# Mutating a minibinder against a CheW-like domain

The target is a CheW-like domain-containing protein from a Planctomycetota bacterium.

Target sequence: MSERGSHACSFRLDGRLFGFDLARVREVHPYSPWVPVPLAHRGIHGLVNLRGRIHLILNIRALLGLPEKAPSESDLLILFNETAGPSLGVVVDEIGGILPLAGPSLDSSGPLVASAMAAKDDMLTMVRAEALISAVSQREPDGGEKS

Starting binder: MSEFIKRHEKQFNQPFEIPLGPNSKVTVRVRLESENVLIQRMEDDKGKYFEERVPIDGLTEEQITQALSLGYLKAIEEVVNN

Every structure and change in binding described here is computed, not measured.

## 1. E62S

E62, on the binder's second helix, rests against target H41 and forms a salt bridge with target R42. The predicted interaction suffers with E62S. Serine only grazes H41, and probably lacks both the reach and the charge this site favors. The starting design remains the running best.

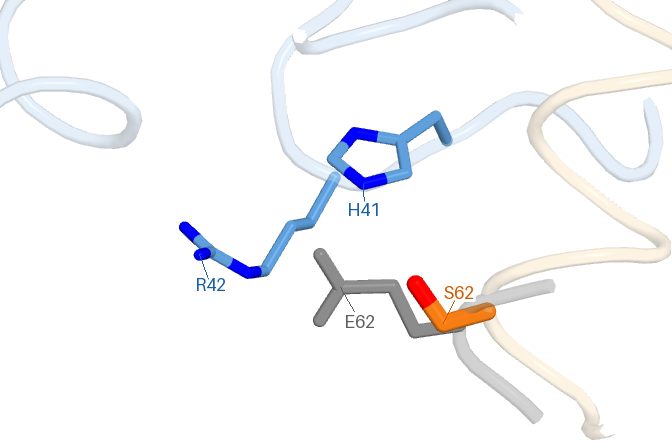
E62S beside target H41 and R42, with the old side chain gray, the new one orange and target residues blue. Each close-up shows one of several predicted models, with close polar atoms joined by dashes; the text goes by what most predictions agree on, which may be fewer bonds.

## 2. F12Y

F12, on the binder's first helix, lies against target L39. The computed effect of F12Y is strongly unfavorable for binding. Tyrosine holds no lasting target contact, although binder E77 now meets target P86. The added hydroxyl may be hard to accommodate in the nonpolar surroundings of L39.

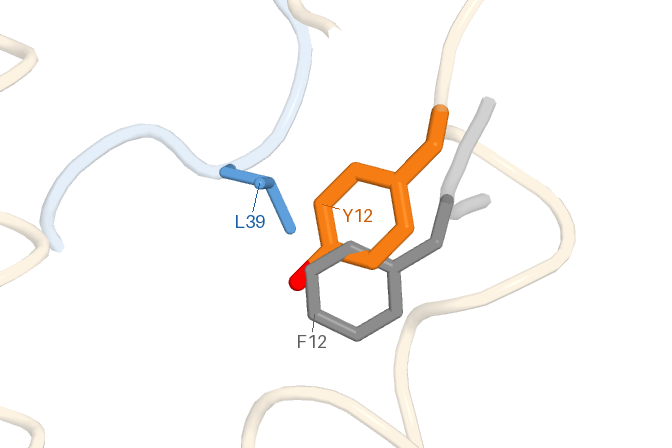
F12Y beside target L39.

## 3. Q66T

Binder Q66, on the second helix, touches target H41, V136, S137 and Q138 and hydrogen-bonds to the A135 backbone. Compared with the running best, the Q66T mutant shows a large loss of predicted affinity. Threonine bonds to the V136 backbone and touches S137, but lets go of H41, A135 and Q138. It seems too short to span the site as glutamine does.

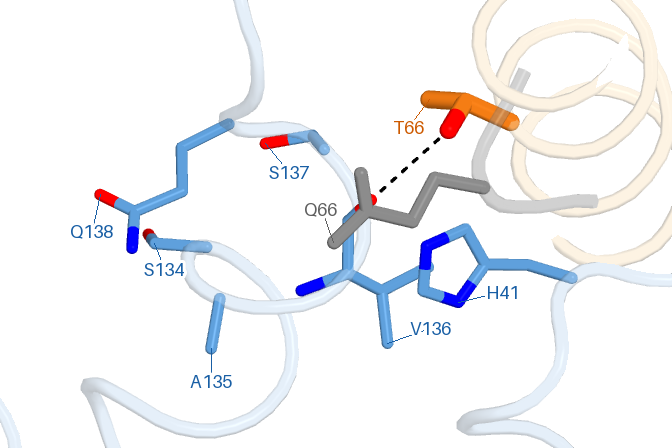
Q66T with target H41 and S134 through Q138.

## 4. Q11Y

Binder Q11, on the first helix, touches target L39 and hydrogen-bonds to its backbone. In the presence of Q11Y, modelled binding appears enhanced. Tyrosine gives up the hydrogen bond but stays against L39, suggesting that an aromatic face on this leucine is worth more than the polar link. Elsewhere, binder L70 gains target R139 and binder L73 loses target I133. This mutant becomes the running best.

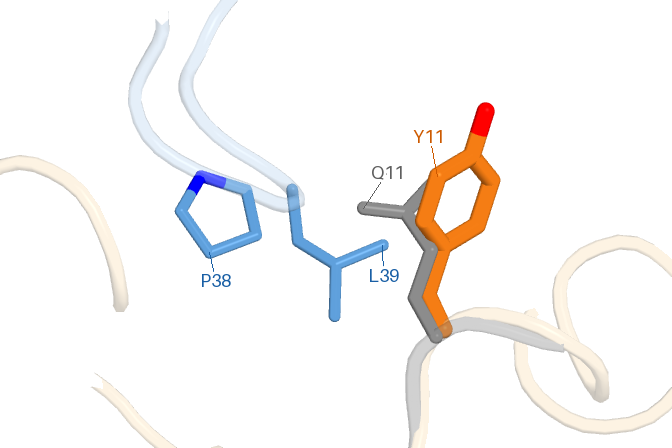
Q11Y beside target P38 and L39.

## 5. F4R

Binder F4, early in the first helix, only brushes target L39. With F4R in place, the binder is expected to bind far worse. No reliable bound arrangement emerges, so contacts cannot explain the result. A charge in place of the ring might unsettle the binder's own packing or the nonpolar cluster around L39.

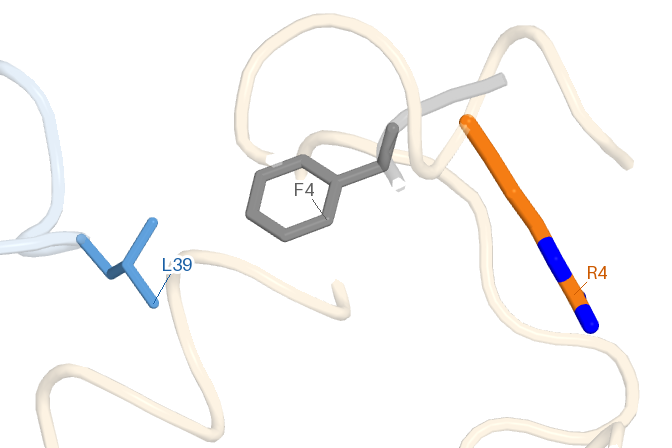
F4R beside target L39.

## 6. S69V

Binder S69, on the second helix, hydrogen-bonds to the backbone of target H41. The modelled interaction suffers greatly with S69V, and the binder's placement becomes too uncertain to read contacts from. Valine has no hydroxyl, so a likely cause is a target backbone group left without its partner.

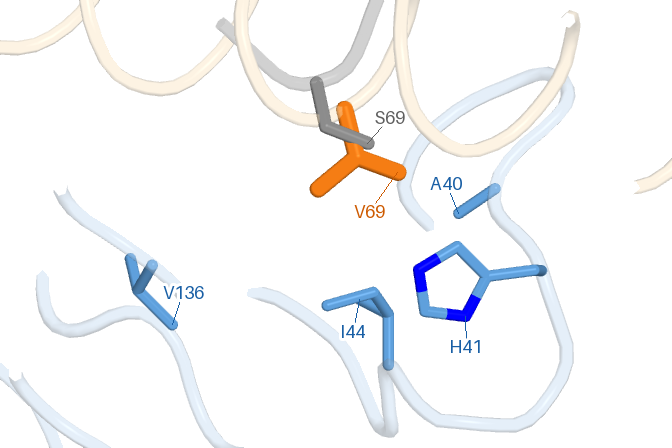
S69V among target A40, H41, I44 and V136.

## 7. E62S

In the design carrying Q11Y, binder E62 touches and hydrogen-bonds to target H41 while pairing with target R42. The predicted effect of E62S here is strongly unfavorable. Serine again barely reaches H41. The penalty may be larger this time because a hydrogen bond goes along with the salt bridge.

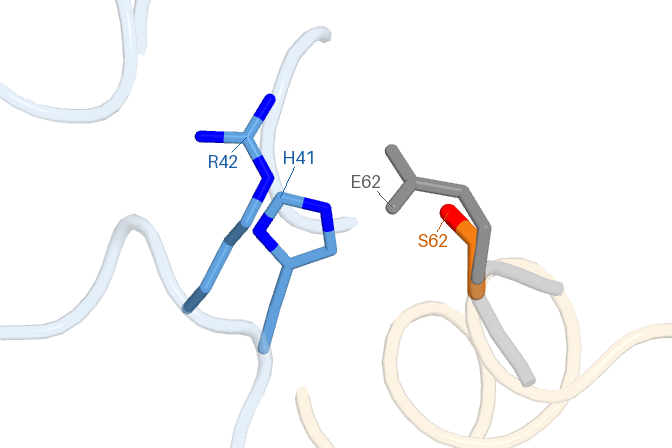
E62S near target H41 and R42.

## 8. Q63E

Binder Q63, on the second helix, has no consistent contact with the target. Compared with the running best, the Q63E mutant shows essentially no change in predicted affinity. Glutamate just skims target Q138, and binder L73 regains target I133. The position is probably too peripheral for the charge to matter, and the mutation is not kept.

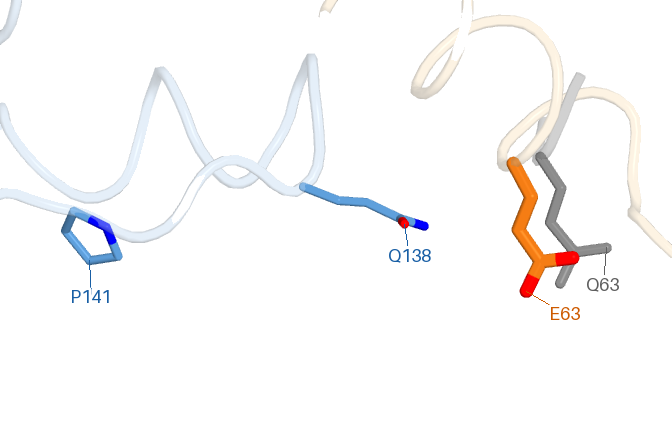
Q63E near target Q138 and P141.

## 9. F12Y

Binder F12 still sits against target L39, now alongside binder Y11. In the presence of F12Y, computed binding appears diminished. Tyrosine again fails to hold L39. Binder F16, I18 and P19 find new contacts, with target P36, I54 and N49 respectively, but these apparently do not make up for losing the plain nonpolar ring.

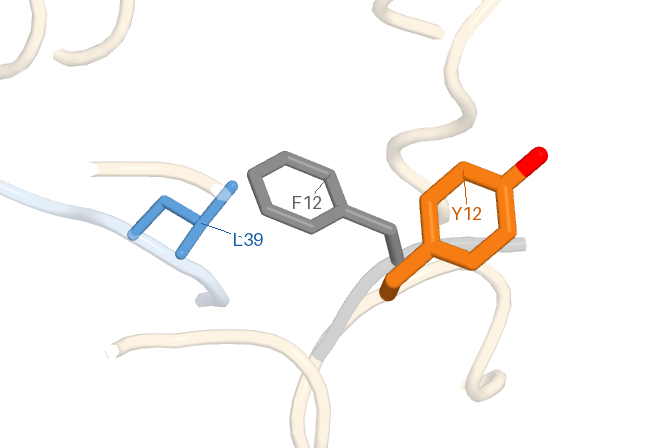
F12Y near target L39.

## 10. E62L

Leucine replaces binder E62, the partner of target H41 and R42. With E62L in place, the binder is predicted to bind far worse. Leucine still leans on H41 but makes neither the hydrogen bond nor the salt bridge. Taken with the serine mutants, this suggests that the carboxylate matters and that bulk cannot replace it.

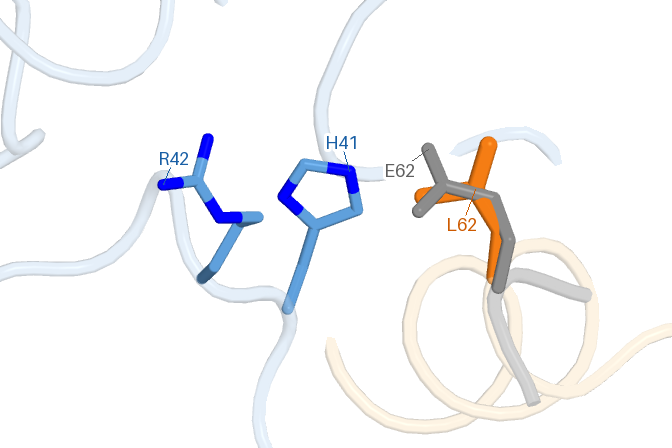
E62L beside target H41 and R42.

## 11. L73I

Binder L73, on the second helix, contacts target L56 in the running best. The predicted interaction benefits from L73I. Isoleucine keeps L56 and also reaches target P86 and I133. The side chains are the same size, so branching nearer the backbone probably fits this hydrophobic patch more closely. L73I joins Q11Y in the running best.

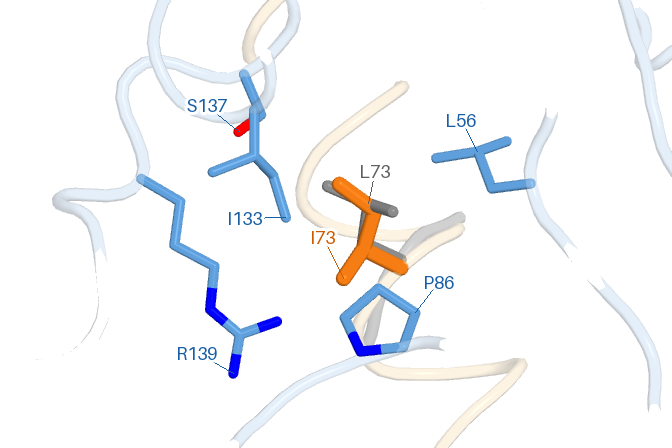
L73I with target L56, P86, I133, S137 and R139.

## 12. S69T

Binder S69 engages the target through its hydrogen bond to the H41 backbone. The computed effect of S69T is favorable for binding. Threonine keeps that bond and nestles against target I44, V136 and S137, while binder E77 gains a salt bridge to target R53. Valine has a similar shape and fares poorly, so the extra methyl seems to pay only when the hydroxyl stays. The running best now carries Q11Y, S69T and L73I.

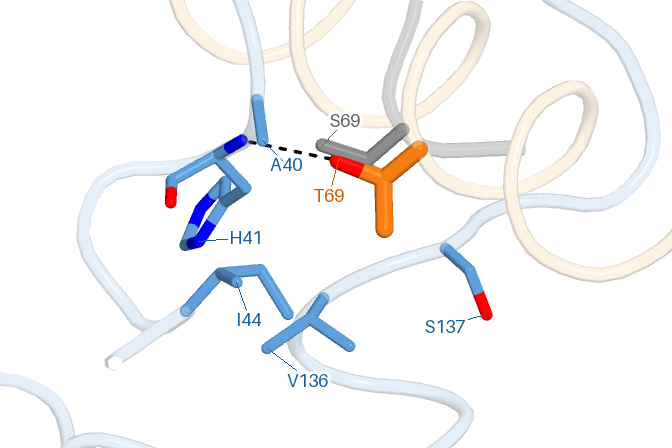
S69T among target A40, H41, I44, V136 and S137.

## 13. A67Y

Binder A67, on the second helix, makes no sustained target contact. Compared with the running best, the A67Y mutant shows a loss of modelled affinity. Tyrosine reaches target Q138 and binder I18 gains target V35, but binder F4 leaves target L39 and binder P19 leaves V35. The ring may nudge the binder out of position, though the contacts give no clear explanation.

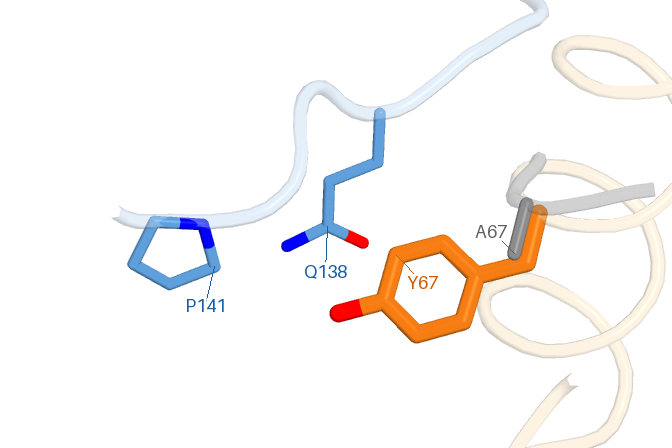
A67Y near target Q138 and P141.

## 14. I18T

Binder I18, on the first strand, lightly touches target V35 through P38 and L47. In the presence of I18T, predicted binding appears sharply diminished. Threonine settles on V35 and binder V28 meets P38, but binder Y11, P19 and I76 lose target P38, V35 and L47 respectively. Isoleucine likely fills a hydrophobic space that supports nearby contacts, which a smaller, polar side chain does poorly.

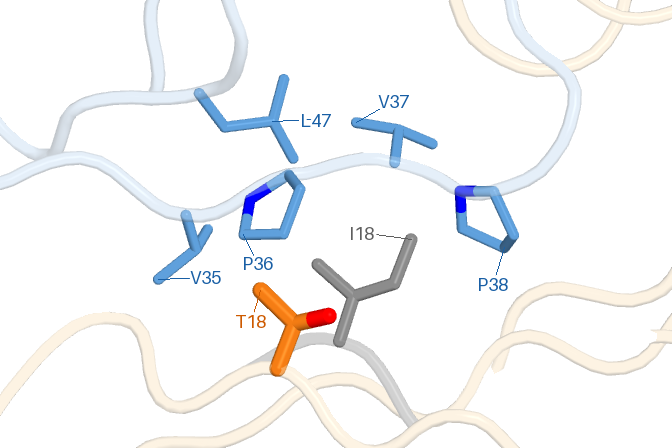
I18T with target V35 through P38 and L47.

## 15. L68A

Binder L68, on the second helix, presses against target L39. With L68A in place, the binder is expected to bind far worse. Alanine still touches L39, but the strand contacts shift and binder E77 loses its salt bridge to target R53. The shorter side chain probably leaves a cavity beside L39, so a surviving contact need not mean a filled pocket.

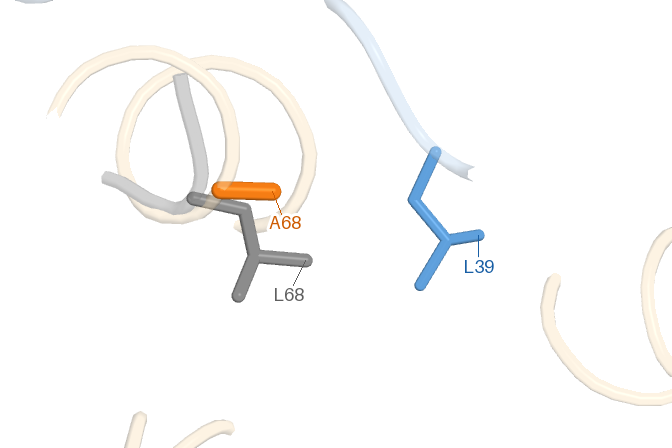
L68A beside target L39.

## 16. L70Y

Binder L70, on the second helix, lies against target S137. The modelled interaction is about unchanged by L70Y. Tyrosine contacts target R139 instead, and binder Q66 gains a backbone hydrogen bond with target Q138, while binder E77 loses its salt bridge to target R53. These changes may roughly cancel. The running best keeps L70.

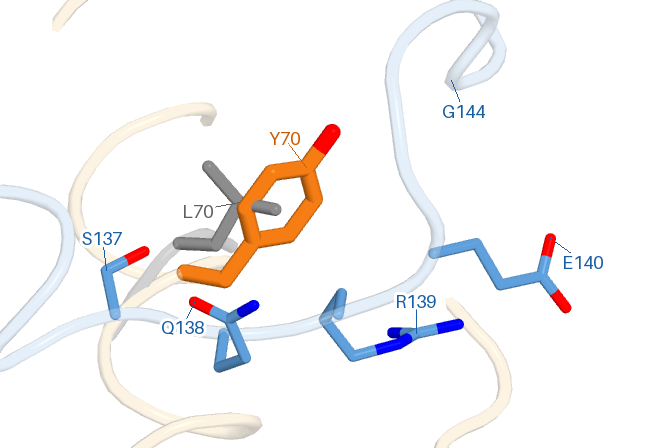
L70Y near target S137 through E140 and G144.

## 17. I73F

Binder I73 sits against target L56, P86 and I133. The predicted effect of I73F is unfavorable for binding. Phenylalanine keeps L56 and I133 but trades P86 for target L88, and binder F4 loses target L39. The patch seems to prefer isoleucine's compact shape to either leucine or a larger ring.

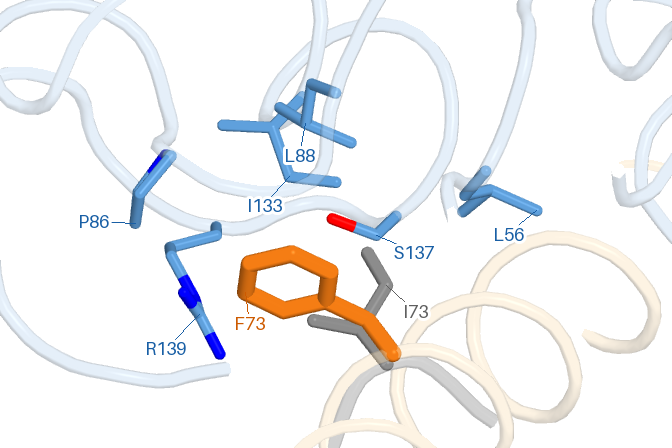
I73F with target L56, P86, L88, I133, S137 and R139.

## The final design and what the target wants

The best design carries Q11Y, S69T and L73I, and is predicted to bind far better than the start, with a confidently modelled interface.

Final binder: MSEFIKRHEKYFNQPFEIPLGPNSKVTVRVRLESENVLIQRMEDDKGKYFEERVPIDGLTEEQITQALTLGYIKAIEEVVNN

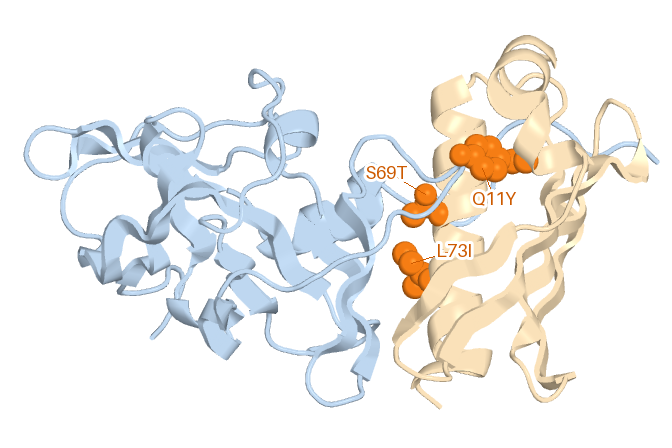
The final complex, with the target pale blue, the binder pale orange and the side chains that differ from the start as orange spheres.

The predictions favor surrounding target L39 with large aromatic or aliphatic side chains, notably binder F4, Y11, F12 and L68, supported by a hydrophobic I18 nearby. Around target H41 they favor specific polar groups on the binder: a glutamate at 62, a glutamine at 66 long enough to span to target A135 through Q138, and a threonine at 69 that offers both a hydroxyl and a methyl. The patch formed by target L56, P86 and I133 is best served by isoleucine at binder position 73.

Binder L20, Y72 and N81 hydrogen-bond to target N49, P38 and I54 respectively, though no mutant tests them. The mutations tried at binder positions 63 and 70 make little difference.

On the binder, the predictions argue against charge or added polarity at 4, 12 and 18, shorter side chains at 66 and 68, aromatic rings at 67 and 73, and losing the carboxylate at 62 or the hydroxyl at 69.